# Fitting a minibinder to a THUMP domain-containing protein

How can a binder cover exposed nonpolar side chains while accommodating the charges around them? This site on a THUMP domain-containing protein from Bacillota sets tryptophans, isoleucines and a cysteine among glutamates and arginines. A 91-residue minibinder meets it with two helices.

Target sequence (possibly one domain of the protein): MSELQLIATSAFGIESVVARELKWLGYGDQQVENGKVTFAGDEEAICRANIWLRTADRVLVKMGEFDALTFDELFEGTKALPWDEWLPEDAEFPVNGKSVDSKLASVPDCQAIVKKAIVEKMKQRYKRQWFEESGPLYRIEVSLLKDRATLAIDTSP

Starting binder: DEREQKRIISRFKKNAHILLMVLRFILRRKEISEKSIETAERMFEEFNEVVKEMIRRAGDEVAREIERLKEELDEEAFELLEELREKRRRQ

Predicted starting complex, target first:
């Protein structure tokens, strides 16, 4: 299945409105949570959600989700994801993070580990030792909740 | 009003960036299916319709700026679409 998992973020209290808008666009396979709606779609859904959603703040592509109790687990889980399919060789990819109720509590350390893992994945594809990050911006999000890491790319410029 | 005009140009730039990002993602796949090409073409067609509406709502200055930026975008989008078709043919 070439279907993607997407996340539409929203302000508190209006998640159901975002969910209804997604249903109107034809994306009914969804999970509503505080501050976000996760939904299934193809590549077209990224564009259509950004064009047509009126109540969502941002649209993210969910790269993966895994348990991470140690920095090594965060590194390996992140490196396993297909960053090289999304990020061009010249991508700028700053990492933003948050950690809630997790053993990996240091947000700066999580951000650094995720950045390192993505760089190592990119090295495998592009055979470079250094990435200038002089091109298009891809904001990376890492979220740890109860020891579960979610990695996503923010599709907004 | 002036705020609406700023929102129109900002939305164009955002959607243009996303279109190109997704086209590049499709191009980087190991295999390109006919459905992938159809999806890419449909995305570009829908984007073009949205741009027409943005231009209709824009004042003269913003409309001219969108048209100028769209010309550059079209050049890159056409190149990416042709690369997709060529990669498909080589499979």
């Amino acid at each position: 299945m070439s279907e993607l998992q997407l996340i539409a973020t929203s302000a508190f209290g209006i998640e159901s409105v975002v969910a209804r808008e997604l249903k109107w666009l034809g994306y009914g396979d969804q999970q509503v949570e505080n501050g976000k709606v996760t939904f299934a779609g193809d590549e077209e859904a990224i564009c259509r959600a950004n064009i047509w959603l009126r109540t969502a703040d941002r649209v993210l592509v969910k790269m993966g989700e895994f348990d991470a109790l140690t920095f090594d687990e965060l590194f390996e889980g992140t490196k396993a994801l297909p960053w090289d399919e999304w990020l061009p060789e010249d991508a700028e990819f700053p990492v933003n993070g948050k950690s809630v109720d997790s053993k990996l509590a240091s947000v700066p350390d999580c951000q650094a580990i995720v950045k390192k893992a993505i760089v190592e994945k990119m090295k495998q594809r592009y055979k470079r030792q250094w990435f200038e990050e002089s091109g298009p911006l891809y904001r990376i999000e890492v979220s740890l909740l109860k020891d579960r890491a979610t990695l996503a790319i923010d599709t907004s410029p | 009003d002036e705020r609406e005009q700023k929102r129109i140009i900002s939305r164009f730039k955002k959607n243009a960036h996303i279109l190109l990002m997704v086209l590049r993602f499709i191009l980087r796949r190991k295999e390109i299916s006919e459905k992938s090409i159809e999806t890419a073409e449909r995305m570009f067609e829908e984007f073009n319709e949205v741009v027409k509406e943005m231009i209709r709502r824009a004042g003269d200055e913003v409309a001219r700026e969108i048209e100028r930026l769209k010309e550059e975008l079209d050049e890159e989008a056409f190149e990416l679409l042709e690369e997709l078709r060529e990669k498909r043919r080589r499979q």

Every structure and effect described here is computed, not measured. Substitutions are always in the binder, and each mutant is built from and compared with the running best.

## 1. Phe25Tyr

Q: Is Phe25Tyr a gain-of-affinity substitution?

A: Yes, predicted affinity improves. The ring, on helix 1, still lies against target Glu43, Glu85 and Trp86 and now reaches Leu4. Tyrosine probably suits this partly polar patch by adding a hydroxyl while keeping the aromatic face. This mutant becomes the running best.

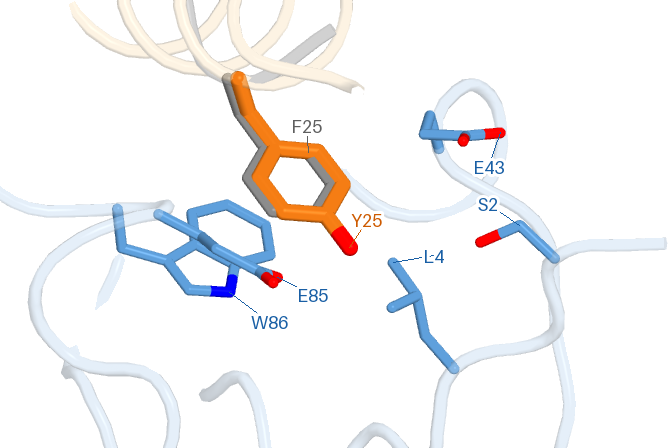
Phe25Tyr (old side chain gray, new orange), with target Leu4, Glu43, Glu85 and Trp86 in blue. Only one of the repeated predictions is pictured each time, with dashes for its possible hydrogen bonds; the text goes by what most predictions agree on, which may be fewer bonds.

## 2. Glu46Lys

Q: Is Glu46Lys an improvement over the running best?

A: No, it is a predicted step backward. On helix 2, glutamate hydrogen-bonds to target Trp52, despite the like charge of target Glu44 nearby. Lysine finds no lasting partner, so that bond may outweigh the repulsion.

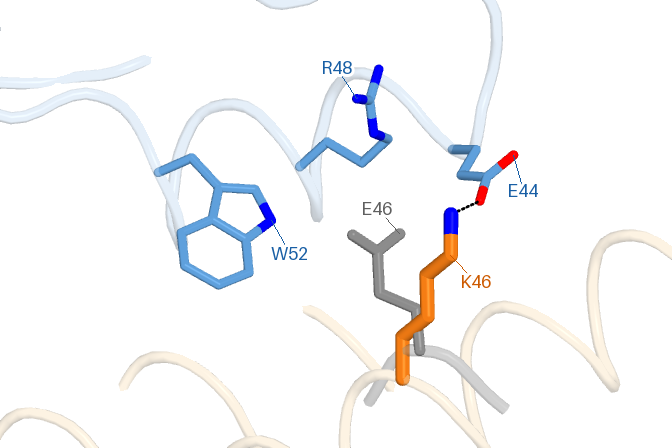
Glu46Lys with target Glu44, Arg48 and Trp52.

## 3. Glu46Lys/Val50Thr

Q: Does Glu46Lys/Val50Thr gain or lose affinity?

A: It loses predicted affinity. The bond to target Trp52 disappears again. Valine also covers target Ile51 and Trp52, whereas the more polar threonine only grazes Ile51.

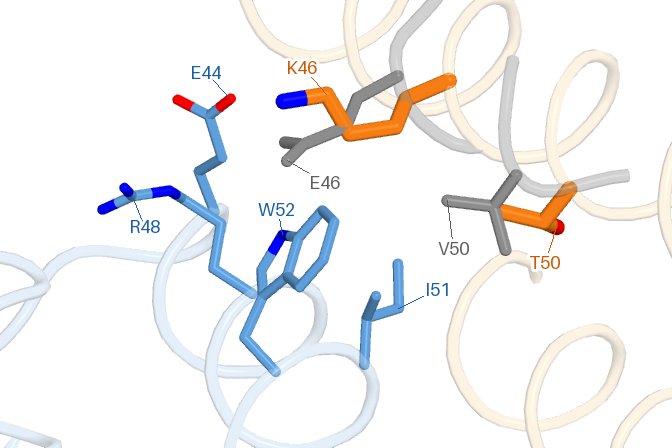
Glu46Lys/Val50Thr with target Glu44, Arg48, Ile51 and Trp52.

## 4. Thr39Tyr/Met43Asn

Q: Does Thr39Tyr/Met43Asn raise affinity?

A: No, predicted affinity falls sharply. Tyrosine adds a hydrogen bond to target Asp42, and asparagine touches target Glu44 and Cys47, so the contacts alone do not explain this. Burying a polar amide in place of methionine may be costly.

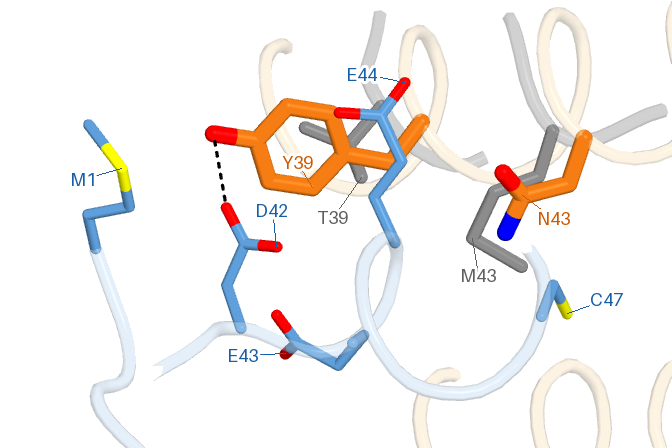
Thr39Tyr/Met43Asn with target Asp42, Glu44 and Cys47.

## 5. Arg24Ile/Arg42Tyr

Q: Does Arg24Ile/Arg42Tyr improve on the running best?

A: No, it is a large predicted step backward. Position 24 only brushes target Tyr138 either way. Tyrosine at 42 stays against target Glu44 but cannot keep arginine's salt bridge, the likelier cause.

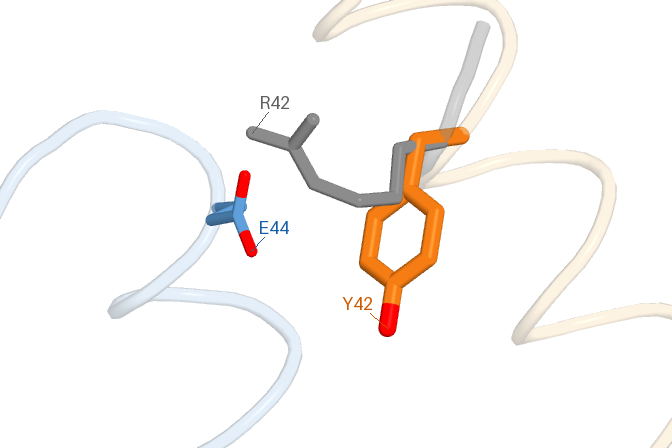
Arg42Tyr with target Glu44.

## 6. Val22His/Tyr25Lys

Q: Does affinity rise or fall with Val22His/Tyr25Lys?

A: Predicted affinity falls steeply. Valine sits against target Glu43, Ile46 and Cys47, and tyrosine against the patch around target Trp86. Polar replacements plausibly disrupt this packing, but the mutant cannot be placed reliably, so its contacts are unknown.

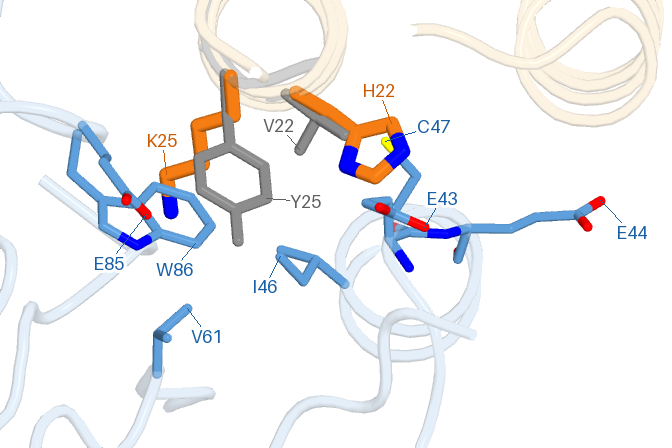
Val22His/Tyr25Lys laid onto the earlier design's pose, with target Glu43, Ile46, Cys47 and Trp86.

## 7. Arg28Leu/Glu46Tyr

Q: Is Arg28Leu/Glu46Tyr a gain-of-affinity pair?

A: No, predicted affinity is about unchanged. Leucine removes a positive charge near target Arg125, and tyrosine covers target Ile51 and Trp52 while keeping the hydrogen bond. Binder Arg29, however, loses its salt bridge to target Glu43, so gains and losses may cancel.

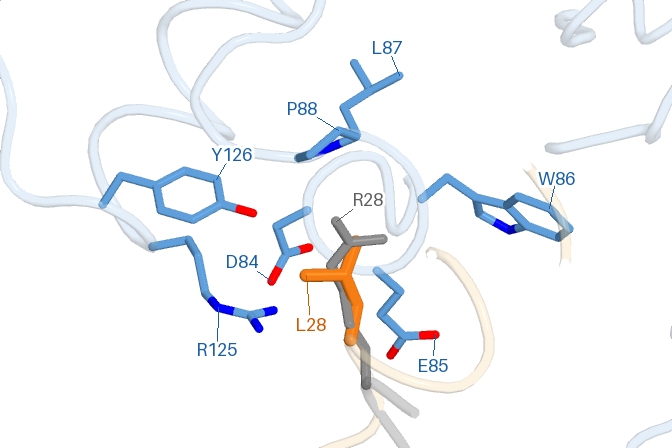
Arg28Leu with target Glu85, Trp86, Pro88 and Arg125.

## 8. Leu19Trp/Arg42His

Q: Is Leu19Trp/Arg42His an improvement?

A: No, predicted binding weakens. Tryptophan, like leucine, hardly reaches target Cys47. Histidine replaces the salt bridge to target Glu44 with a hydrogen bond, probably a poorer match for a carboxylate.

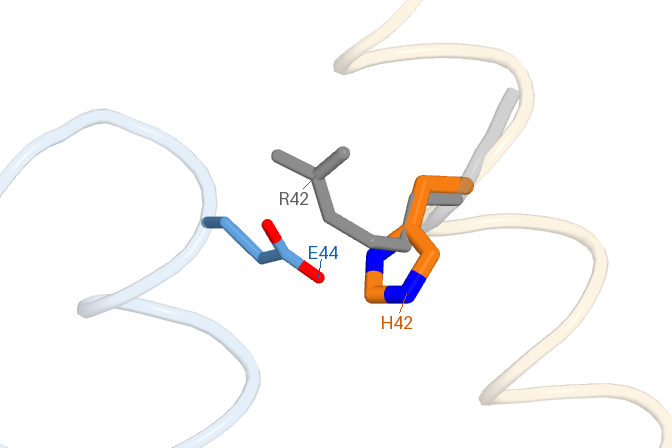
Arg42His with target Glu44.

## 9. Lys14Met/Asn15Gln

Q: Does Lys14Met/Asn15Gln gain or lose affinity?

A: It is predicted to lose affinity. Methionine keeps the contact with target Ser156, while glutamine stays on target Ile51 and adds a hydrogen bond to the target's Asn50 backbone. These contacts leave the loss unexplained.

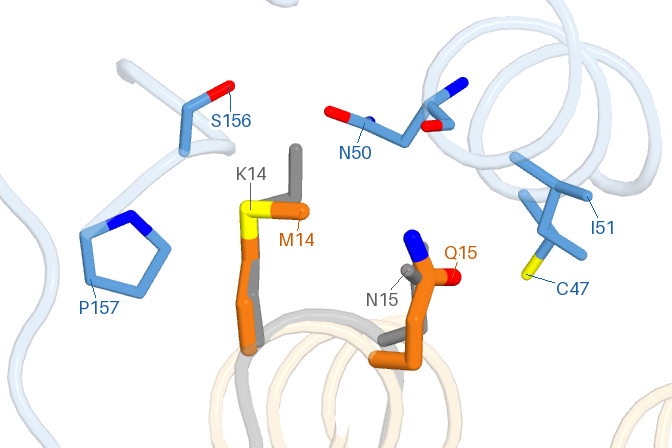
Lys14Met/Asn15Gln with target Asn50, Ile51 and Ser156.

## 10. Val22Ala/Arg24Leu

Q: Does Val22Ala/Arg24Leu increase affinity?

A: No, it reduces computed affinity. Alanine seems too short to fill valine's place against target Glu43, Ile46 and Cys47. Position 24 remains at the fringe of target Tyr138.

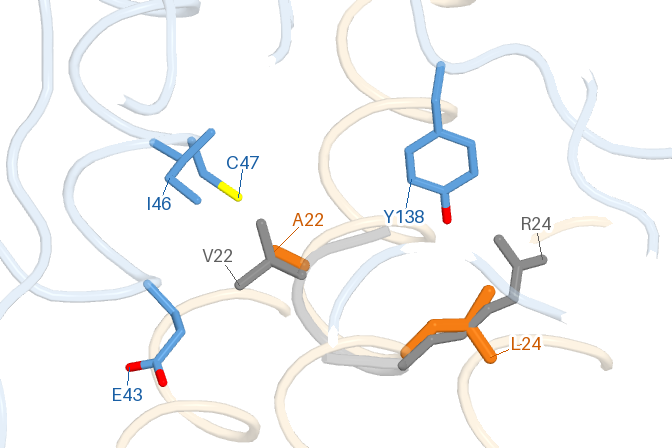
Val22Ala/Arg24Leu with target Glu43, Ile46, Cys47 and Tyr138.

## 11. Arg11Leu/Lys35Gln

Q: Is Arg11Leu/Lys35Gln better than the running best?

A: No, predicted binding is on par. Leucine gives up arginine's hydrogen bond to the target's Ile51 backbone, while glutamine picks up a contact with target Met1. Both interactions may be peripheral.

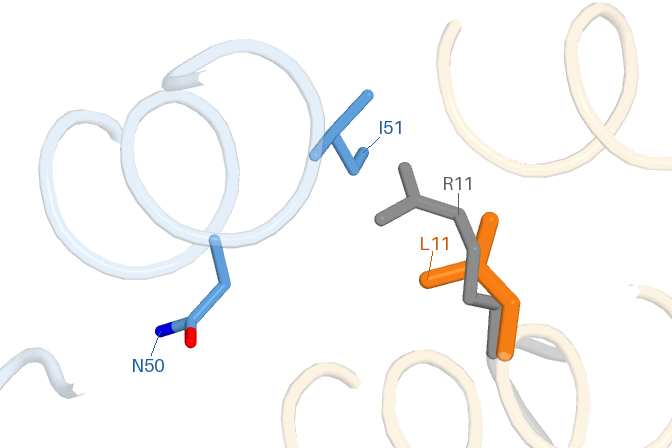
Arg11Leu with target Asn50 and Ile51.

## 12. Arg42Tyr/Glu46Lys

Q: Does Arg42Tyr/Glu46Lys gain or lose affinity?

A: It suffers a large predicted loss. Helix 2 gives up both its salt bridge to target Glu44 and its hydrogen bond to target Trp52, again suggesting that these polar links matter.

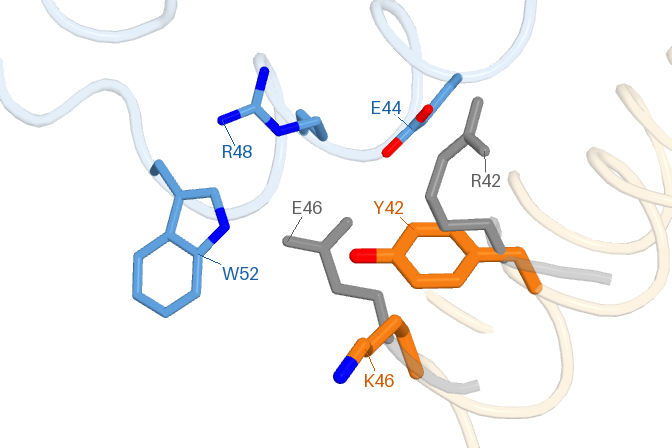
Arg42Tyr/Glu46Lys with target Glu44, Arg48 and Trp52.

## 13. Tyr25Leu

Q: Is Tyr25Leu a gain-of-affinity substitution?

A: No, it greatly reduces predicted affinity. Tyrosine spans target Leu4, Glu43, Glu85 and Trp86, but leucine reaches only Trp86. This patch appears to need a ring's breadth as well as a nonpolar surface.

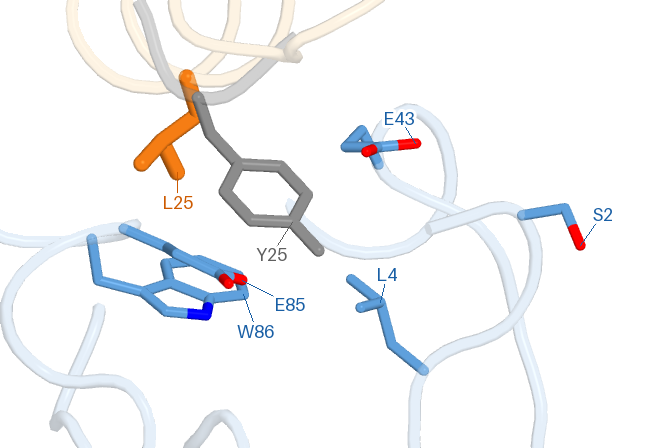
Tyr25Leu with target Leu4, Glu43, Glu85 and Trp86.

## 14. Lys14Leu/Ile18Leu

Q: Does Lys14Leu/Ile18Leu improve on the running best?

A: No, modelled binding weakens. Position 14 shifts from target Ser156 to Pro157. Position 18 keeps target Asn50 and Thr155 but loses Ile46 and Cys47. Binder His17 and Met21 also lose contacts, so the new shapes may unsettle their neighbours.

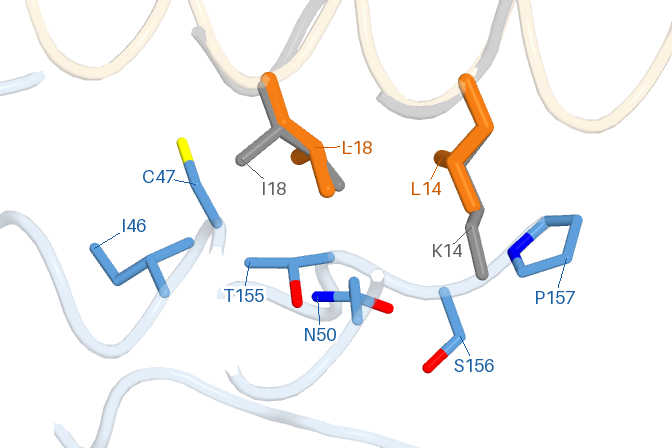
Lys14Leu/Ile18Leu with target Ile46, Cys47, Asn50, Thr155, Ser156 and Pro157.

## 15. Arg28Leu/Arg57Glu

Q: Does Arg28Leu/Arg57Glu gain or lose affinity?

A: It gains predicted affinity. Arginine at 28 hydrogen-bonds to the target backbone but sits near positively charged target Arg125. Leucine rests against target Glu85, Trp86 and Pro88, and its backbone hydrogen-bonds to that Arg125. Relieved repulsion may help, although position 57, with no lasting contact, could contribute through overall charge. Both substitutions are carried forward.

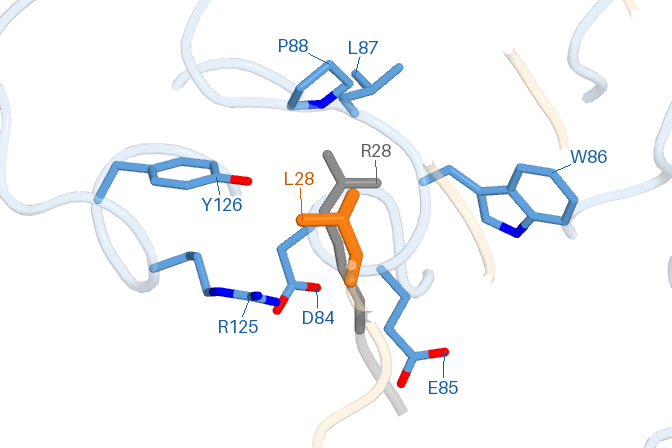
Arg28Leu with target Glu85, Trp86, Pro88 and Arg125.

## 16. Arg11Met/Met43Lys

Q: Does Arg11Met/Met43Lys raise affinity?

A: No, predicted affinity drops sharply. Position 11 loses only a glancing contact with target Ile51. Lysine keeps methionine's contacts with target Glu44 and Cys47 and even forms a salt bridge to the former. Partly burying its charge may cost more than that bridge returns.

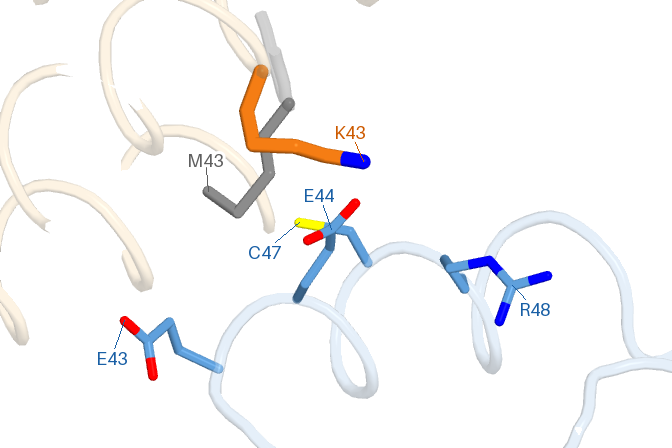
Met43Lys with target Glu44 and Cys47.

## 17. Ile18Ala/Met43Val

Q: Is Ile18Ala/Met43Val an improvement over the running best?

A: Yes, a predicted improvement. Alanine lets go of target Ile46 and Cys47 but makes a backbone-to-backbone hydrogen bond with target Thr155, and binder Asn15 gains a bond to the target's Ile51 backbone. Valine keeps methionine's contacts with target Glu44 and Cys47. Smaller side chains may let the binder settle closer, though neither is tested alone. Both join the running best.

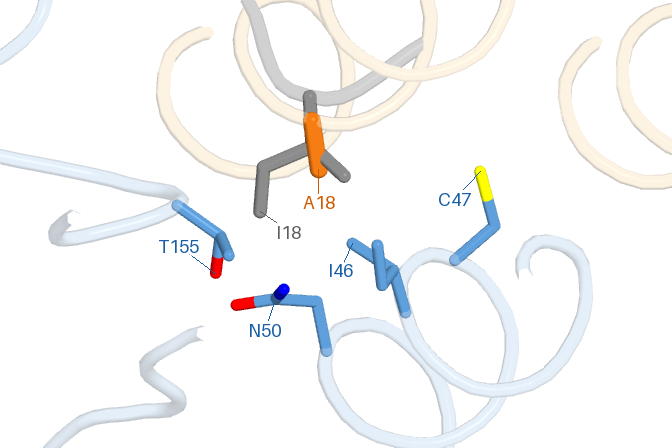
Ile18Ala with target Ile46, Cys47, Asn50 and Thr155.

## 18. Lys14Arg/Thr39Ser

Q: Does Lys14Arg/Thr39Ser gain or lose affinity?

A: Neither; predicted affinity is about the same. Arginine adds a hydrogen bond to the target's Asp57 backbone and serine one to target Glu44, while binder Arg29 moves its salt bridge from target Glu43 to Glu85. The new bonds may merely replace bonds to water. The running best stands.

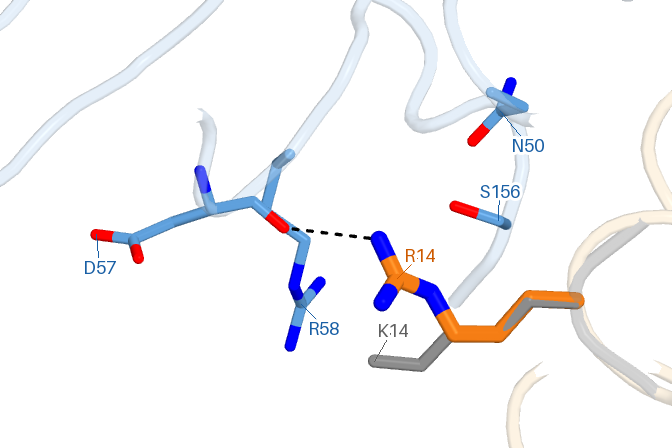
Lys14Arg with target Asp57 and Ser156.

## What this target wants

The overall best design carries Ile18Ala/Phe25Tyr/Arg28Leu/Met43Val/Arg57Glu. It is predicted to bind far better than the start, with a confidently modelled interface.

Final binder: DEREQKRIISRFKKNAHALLMVLRYILLRKEISEKSIETAERVFEEFNEVVKEMIREAGDEVAREIERLKEELDEEAFELLEELREKRRRQ

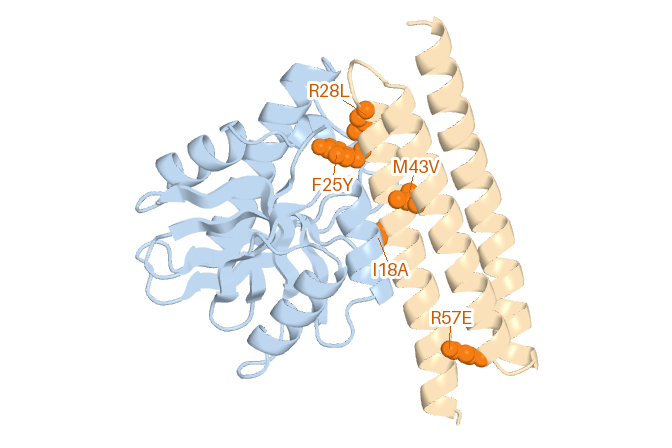
The final complex, with the target pale blue, the binder pale orange and the substituted side chains as orange spheres.

On binder helix 1, the predictions favor an aromatic ring at 25, preferably tyrosine, against target Glu43, Glu85 and Trp86. Evidence from paired substitutions supports valine at 22 against target Ile46 and Cys47, alanine at 18 beside target Thr155, and leucine at 28 near target Pro88 and Arg125, accompanied by glutamate at binder position 57.

On helix 2, they favor arginine at 42 to pair with target Glu44, a nonpolar residue such as valine at 43, a hydrogen-bond partner for target Trp52 at 46, and valine at 50 over target Ile51 and Trp52.

They disfavor losing the ring at 25 and placing lysine at 46. Less directly, they argue against polar side chains at 43, alanine or histidine at 22, and giving up the salt bridge at 42. An added hydrogen bond or salt bridge does not by itself ensure better predicted binding.